Editing an antibody Fv against a formyl transferase domain

A glutamine on a loop of the target, a formyl transferase N-terminal domain-containing protein, lay against the heavy chain (HC) of the starting antibody Fv, while a nearby aspartate paired with the light chain (LC).

Target sequence: MVQQWEGDWILSFKSDFILAPDVITKARRGAINFHPAPVKYRGIGGYQYAIDNKDTNFGVTCHYIDSQIDHGNIIKVTEFGIISGETPESLMSRTAAYALSLFHEISARIRNAQEIPHVNIQWLGKLYTRTQLSTYLSCRKKRSTA

Starting Fv: VH: DVQLQESGPSLVKPSQTLSLTCSVTGDVEEVESLSWIRKFPGNRLEYMGFVNYEGETDYNPSLKSRISITRDTSKNQYYLDLNSVTTEDTATYYCANGSGEYWGQGTLVTVSA VL: DIVLTQSPATLSVTPGNSVSLSCRASQSVNYQLHWYQQKSHESPRLLIKYATQSVSGIPSRFSGSGSGTDFTLSINSVETEDFGMYFCQQRTLYDVTFGGGTKLEIK

The predicted pose of the binder on its target:
Amino acid sequence: MVQQWEGDWILSFKSDFILAPDVITKARRGAINFHPAPVKYRGIGGYQYAIDNKDTNFGVTCHYIDSQIDHGNIIKVTEFGIISGETPESLMSRTAAYALSLFHEISARIRNAQEIPHVNIQWLGKLYTRTQLSTYLSCRKKRSTA
Amino acid sequence: DVQLQESGPSLVKPSQTLSLTCSVTGDVEEVESLSWIRKFPGNRLEYMGFVNYEGETDYNPSLKSRISITRDTSKNQYYLDLNSVTTEDTATYYCANGSGEYWGQGTLVTVSA
Amino acid sequence: DIVLTQSPATLSVTPGNSVSLSCRASQSVNYQLHWYQQKSHESPRLLIKYATQSVSGIPSRFSGSGSGTDFTLSINSVETEDFGMYFCQQRTLYDVTFGGGTKLEIK
Repeated sequence: MVQQWEGDWILSFKSDFILAPDVITKARRGAINFHPAPVKYRGIGGYQYAIDNKDTNFGVTCHYIDSQIDHGNIIKVTEFGIISGETPESLMSRTAAYALSLFHEISARIRNAQEIPHVNIQWLGKLYTRTQLSTYLSCRKKRSTA
Repeated sequence: DVQLQESGPSLVKPSQTLSLTCSVTGDVEEVESLSWIRKFPGNRLEYMGFVNYEGETDYNPSLKSRISITRDTSKNQYYLDLNSVTTEDTATYYCANGSGEYWGQGTLVTVSA
Repeated sequence: DIVLTQSPATLSVTPGNSVSLSCRASQSVNYQLHWYQQKSHESPRLLIKYATQSVSGIPSRFSGSGSGTDFTLSINSVETEDFGMYFCQQRTLYDVTFGGGTKLEIK
């Protein structure tokens, strides 16, 4: 997880935490997170789920941070194709690169006092928790060793 | 779907602690955070605070010195404690999830001697 | 605190007519503005989230518009079940506040 101040803004690279109140009060204009998954995968584990579900695309979701929910209003989604033979580890690395690119785009708009994008896109699916991922990985491992 | 229900006393004396429980049933994993909101006579709504699924809290600054919001994940219950109440704390108390999609039915708490 | 000012305080309307309810924020809340309906003896009901987004199960006659500091809830062709209180709520990074409400009543 990476946090970076940009004037009165907080920019973050993590989708599975809610900012502490002290940090929140310092961000007078707002806080923005770059979630390393498309809207389909709220929470953690999206790389593994997307590979196992044989999804054709993955993405990065830029959204406002809401103190009460993990996934606030969506600013922009960057999508890209999942490649042949992709693993969760390679998908994570490629997703990080796209997240960095989107971060630079949004940061530049903020620095130049330009309009922050707005899209009419809503989050989908349920929140994928750490406990659910742990259980899922345990069950997945049993199937592969049988 | 998620169901929320407040429970607790309907009458509390001044200077005592108001304690309420919010019970969650149904798809309990859809509750990312649980907030307490109260409605005063005259239709004014006040956000009191929340607790999230990781146990982190945030409180309305006007209540910060006397409020506590906690949870028991094994029971799917959330608790509100408001210390040192006065008649000005008379209100209908609601629990709601963070997105505001699910609300309890509300419970009227009267603070009087 | 971000203050939300709702206007008008009371709005009388004949069923079938359309109305607009206003909510103004004392500073920008971007799109983080939500609308609730509350009828007598009922809990609040989320109508519109993030200023403009629909909520499952809410009739399409309800719509929201605006961003920043000026927001509008529109009800196209008011029905008798729509009478009651309407509240806006903002949830930004640093506080959560509600507007004072608009009472929608039969003319």

All structures and outcomes here came from computation, and none was measured experimentally. Numbering is sequential along each chain. Antibody residues are marked HC or LC, and unmarked residues belong to the target. Each candidate was made from the parent sequence, the best design up to that point.

1. HC Phe50Leu + HC Gly98Phe + LC Lys49Ala was predicted to bind far more weakly than the starting Fv. HC Phe50 had rested against Ser67 and Gln68, HC Gly98 had grazed Gln68 and Ile69, and framework LC Lys49 had hydrogen-bonded to Gln122. A ring replacing glycine may have crowded the target loop, but the candidate could not be placed reliably.

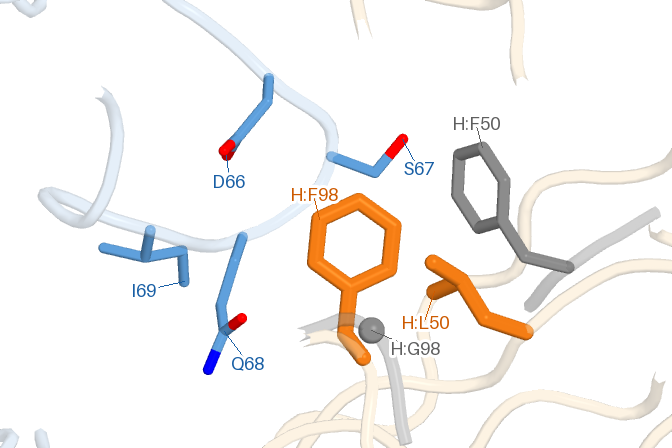
HC Gly98Phe + HC Phe50Leu near Ser67, Gln68 and Ile69, with old side chains gray, new ones orange and target residues blue. Dashes in these pictures mark polar contacts in a single prediction; the text follows the consensus of the predictions, so the two can differ.

2. With HC Ser99Thr + LC Ser54Ile + LC Arg91Gln, predicted binding was again far weaker, and no dependable complex emerged. The serines had only brushed Ile69 and Gln122, respectively, whereas LC Arg91 in CDR-L3 had formed a salt bridge with Asp66. Losing that charge seemed the likeliest cause, though it was not isolated.

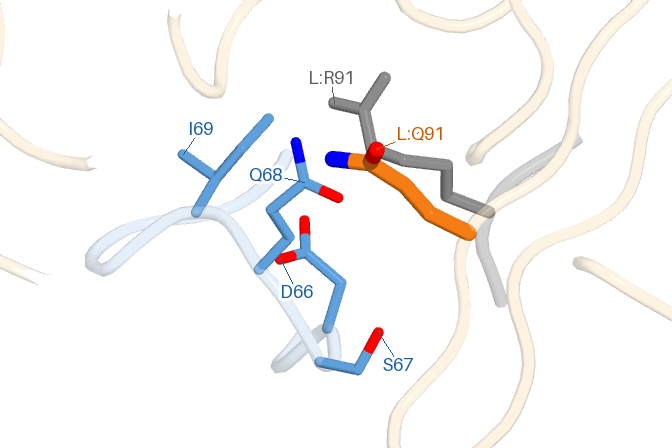
LC Arg91Gln beside Asp66, Ser67 and Gln68.

3. HC Thr57Val + LC Ser54Arg + LC Leu93Met left predicted binding about the same, so the parent sequence stayed. Neither HC Val57 nor LC Arg54 engaged the target steadily. LC Met93 kept the leucine's contacts with Ile24, Ala27 and Ala31 and reached Ile10 and Leu19, but covering more of this hydrophobic patch brought no net gain.

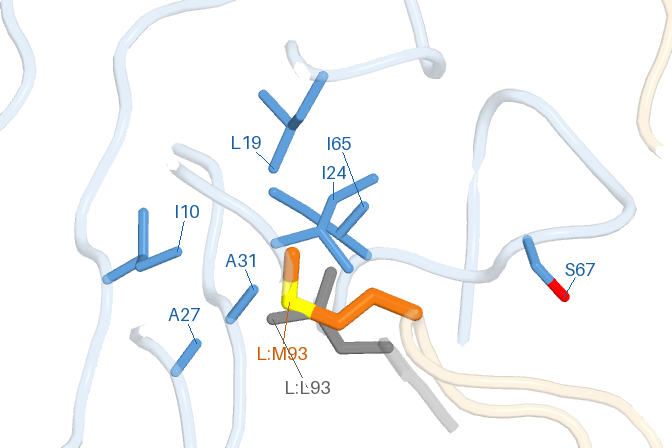
LC Leu93Met among Ile10, Leu19, Ile24, Ala27 and Ala31.

4. LC Thr92Arg was predicted to bind more tightly and became the parent sequence. The CDR-L3 threonine had scarcely reached Ser67. The arginine lay along Arg28, Arg29 and Gly30 and hydrogen-bonded to the Arg28 backbone. Its length and ability to donate to a carbonyl probably outweighed any repulsion from the target's arginines.

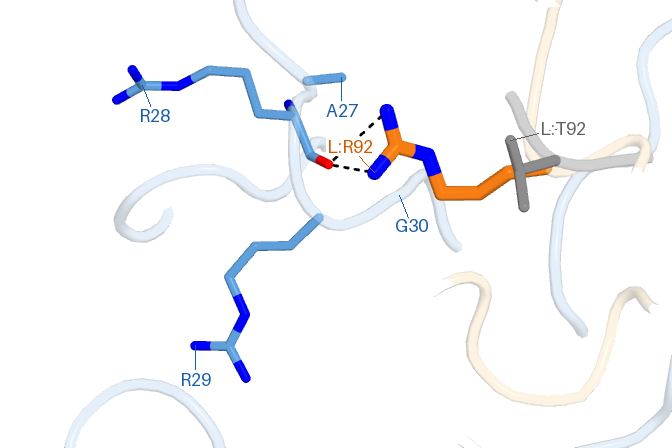
LC Thr92Arg alongside Ala27, Arg28, Arg29 and Gly30.

5. The candidate carrying HC Ser33Ile + HC Tyr53Arg + HC Glu56Val was predicted to bind more weakly. In CDR-H1, HC Ile33 still touched Gln68 but lacked the hydroxyl that had bonded to its backbone. In CDR-H2, the packing of HC Tyr53 on Phe17 and HC Glu56 on Ile18 disappeared, with the new arginine only skimming Leu127 and Thr129. Any of these losses could have contributed.

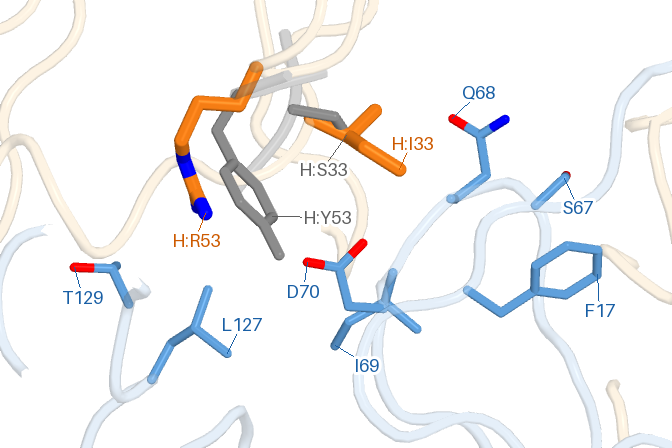
HC Ser33Ile + HC Tyr53Arg with Phe17, Gln68, Leu127 and Thr129.

6. LC Tyr50Arg alone made predicted binding far weaker. This CDR-L2 tyrosine had hydrogen-bonded to Asp66 and lain over Gly72 and Asn73. Arginine kept the packing but bonded instead to the His71 backbone and, through its own main chain, to Asn73, while LC Lys49 lost its bond to Gln122. The contacts hardly explained so large a drop; another positive charge beside LC Lys49 may have been costly.

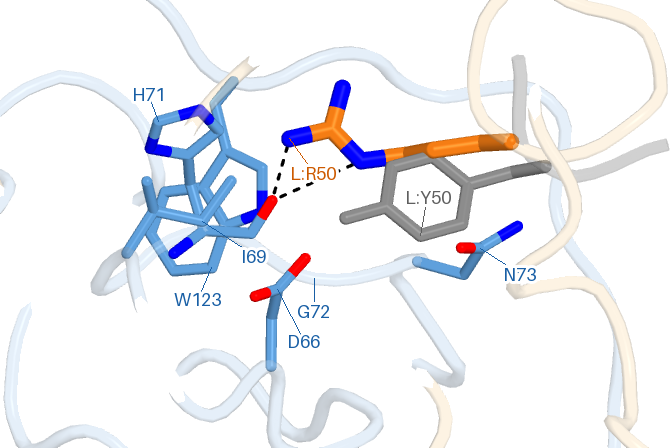
LC Tyr50Arg near Asp66, His71, Gly72 and Asn73.

7. LC Asn30Ser + LC Leu93Tyr + LC Tyr94Asp was expected to bind far more weakly, and its placement was uncertain. In the parent sequence, LC Asn30 had bonded to the Arg29 backbone, LC Leu93 had met Ile24 and Ala27, and LC Tyr94 had packed against Ile18, Ile24 and Ser67. A carboxylate may have suited that largely hydrophobic surface poorly, although the other edits could have shared the blame.

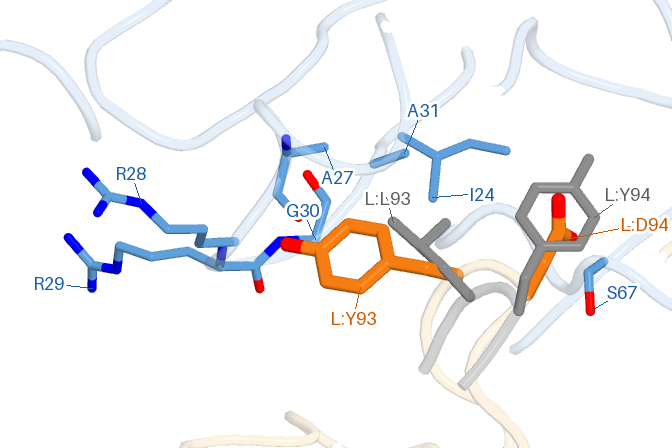
LC Leu93Tyr + LC Tyr94Asp, overlaid on the parent's pose, near Ile24, Ala27 and Ser67.

8. For HC Ser33Thr + HC Glu56Lys + LC Tyr94Gly, predicted binding was essentially unchanged, and the edits were not kept. Glycine gave up the tyrosine's packing and its hydrogen bond to the Leu19 backbone. HC Thr33 preserved the bond to the Gln68 backbone, and HC Lys56 stayed on Ile18 while adding a salt bridge to Asp16. Either the gains offset the missing ring, or the ring mattered less than its contacts suggested.

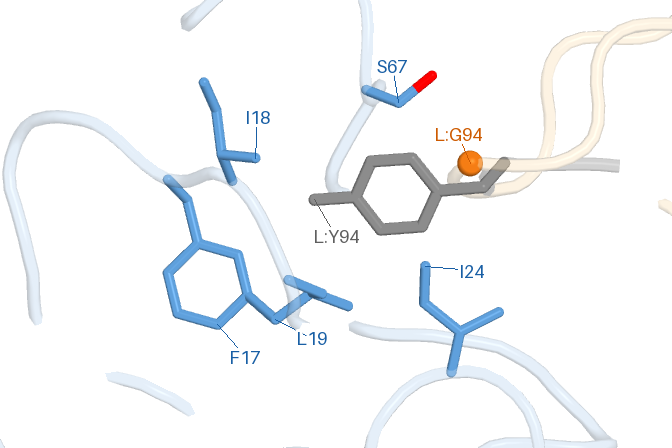
LC Tyr94Gly beside Ile18, Leu19, Ile24 and Ser67.

9. LC Asn30Thr + LC Tyr31Asn + LC Tyr94Asn gave a candidate predicted to bind far more weakly. In CDR-L1, LC Thr30 lost the bond to the Arg29 backbone and most of the contact with Tyr64, while LC Asn31 stayed on His118 and bonded to Asn73. LC Asn94 merely grazed the target, and LC Tyr50 let go of Asp66. Since a candidate lacking LC Tyr94 had been tolerated, the CDR-L1 edits may have contributed.

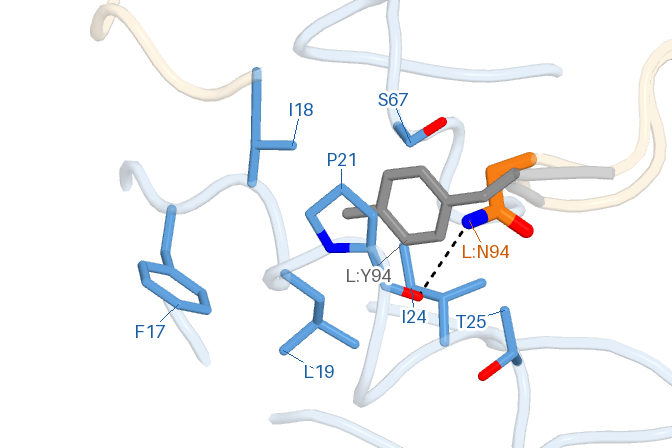
LC Tyr94Asn near Ile18, Pro21, Ile24, Thr25 and Ser67.

10. The charge reversal LC Arg91Asp was predicted to bind far more weakly, with no reliable docked arrangement. The arginine had paired with Asp66 and leaned on Gln68. Aspartate would have faced Asp66 with a like charge, which supported the inference that this salt bridge anchored the interface.

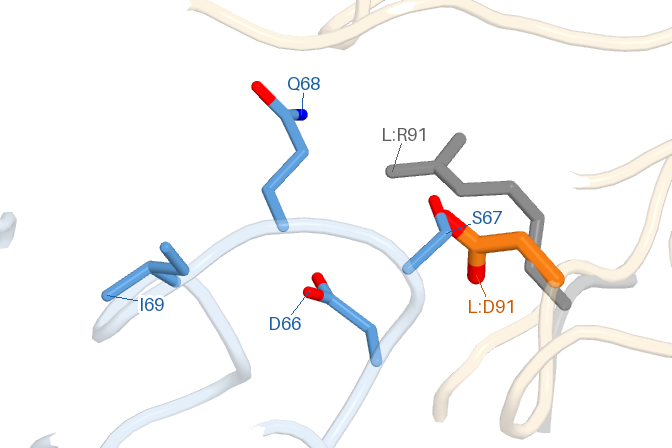
LC Arg91Asp beside Asp66, Ser67 and Gln68.

11. After LC Tyr31Asp + LC Arg91Trp + LC Tyr94Phe, computed binding was far weaker and the binding mode was unclear. Tryptophan could not form the Asp66 salt bridge, phenylalanine had no hydroxyl for the Leu19 backbone, and aspartate removed the ring lying on His118. Given the other replacements of LC Arg91, the missing salt bridge was the leading suspect.

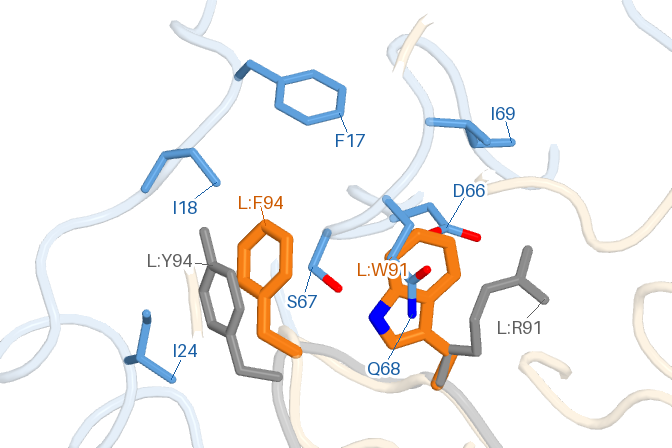
LC Tyr94Phe + LC Arg91Trp, overlaid on the parent's pose, near Ile18, Ile24, Asp66 and Gln68.

12. LC Thr52Asn + LC Asp95Thr + LC Val96Thr was predicted to bind more tightly, and all three edits were carried forward. LC Thr96 settled against Gln68, which valine had only brushed. LC Asn52 remained at the edge of His118, and LC Thr95 made no lasting contact. Nearby, LC Tyr50 and LC Arg91 closed onto Asp66, and the latter gained a main-chain hydrogen bond with Ser67, though CDR-H1 lost some contacts. CDR-L3 may have seated better, but no single edit could be credited.

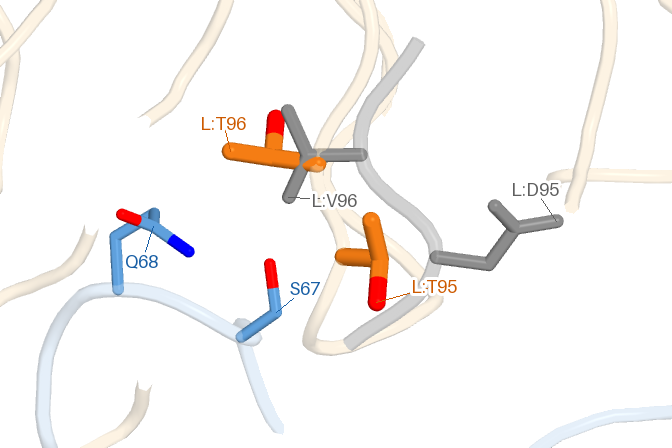
LC Val96Thr + LC Asp95Thr near Ser67 and Gln68.

13. LC Tyr50Asn made little difference to predicted binding and was not adopted. Asparagine retained contact with Asn73 but gave up Gly72 and Asp66, including the hydrogen bond. The ring and that bond therefore appeared dispensable, suggesting that the earlier drop at this position came from introducing arginine.

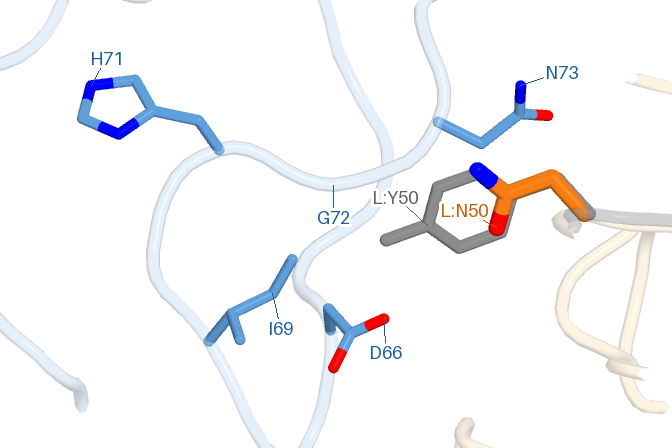
LC Tyr50Asn near Asp66, Gly72 and Asn73.

14. With LC Leu93Phe, the Fv was predicted to bind about as tightly as the parent sequence, which was retained. Like leucine, phenylalanine rested on Ile24 and bonded to Ser67 through its backbone. As with methionine, a different hydrophobic side chain seemed to fit without adding anything.

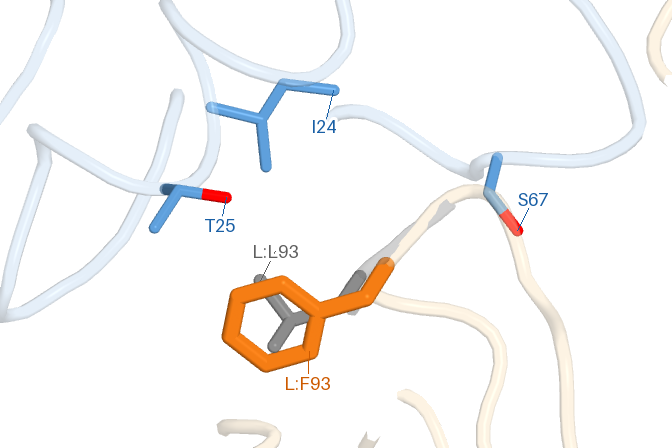
LC Leu93Phe beside Ile24, Thr25 and Ser67.

15. HC Val28Pro + HC Ser33Thr + HC Asp58Asn was predicted to bind more tightly and replaced the parent sequence. HC Thr33 kept the bond to the Gln68 backbone, while HC Pro28 and HC Asn58 had no persistent partners, so the edited residues' own contacts did not explain the gain. Elsewhere, HC Glu29 formed a salt bridge with Lys126, and HC Phe50 and HC Asn52 came against Phe17. The edits may have acted indirectly by shaping the heavy-chain loops.

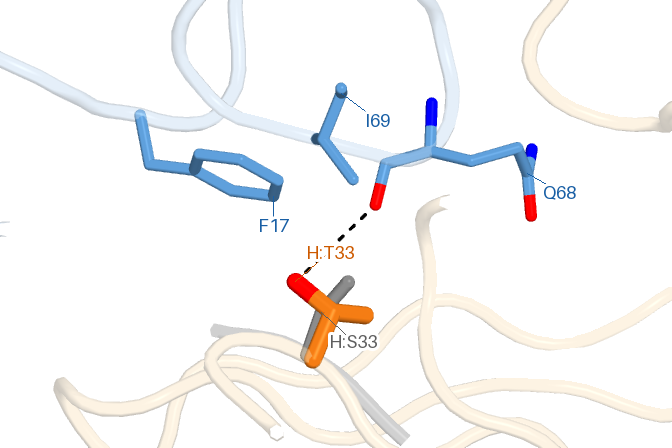
HC Ser33Thr near Phe17, Gln68 and Ile69.

Candidate 15 was the best overall and was predicted to bind far more tightly than the starting Fv. It carried HC Val28Pro + HC Ser33Thr + HC Asp58Asn + LC Thr52Asn + LC Thr92Arg + LC Asp95Thr + LC Val96Thr.

Final Fv: VH: DVQLQESGPSLVKPSQTLSLTCSVTGDPEEVETLSWIRKFPGNRLEYMGFVNYEGETNYNPSLKSRISITRDTSKNQYYLDLNSVTTEDTATYYCANGSGEYWGQGTLVTVSA VL: DIVLTQSPATLSVTPGNSVSLSCRASQSVNYQLHWYQQKSHESPRLLIKYANQSVSGIPSRFSGSGSGTDFTLSINSVETEDFGMYFCQQRRLYTTTFGGGTKLEIK

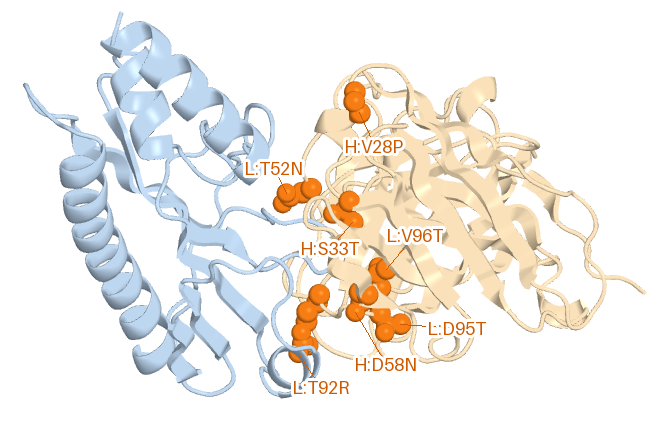
The final complex, with the target pale blue, the Fv pale orange and side chains that differ from the start as orange spheres.

The predictions favored a binder built around the target's Asp66–Gln68 loop. Arginine at LC 91, paired with Asp66, was the clearest requirement, and arginine at LC 92, reaching the backbone around Ala27 and Arg28, gave the only gain traced to a single edit. Beside Gln68, small hydroxyl-bearing side chains at HC 33 and LC 96 appeared suitable, although these were edited only in combination. LC 93 accepted leucine, methionine or phenylalanine against Ile24, while HC Phe50, HC Tyr53 and LC Tyr94 supplied aromatic packing in the final model.

The predictions argued against removing the positive charge at LC 91 or placing arginine at LC 50. Less certainly, because other edits came with them, they also disfavored bulk at HC 98, replacing LC Asn30, and aspartate or asparagine at LC 94.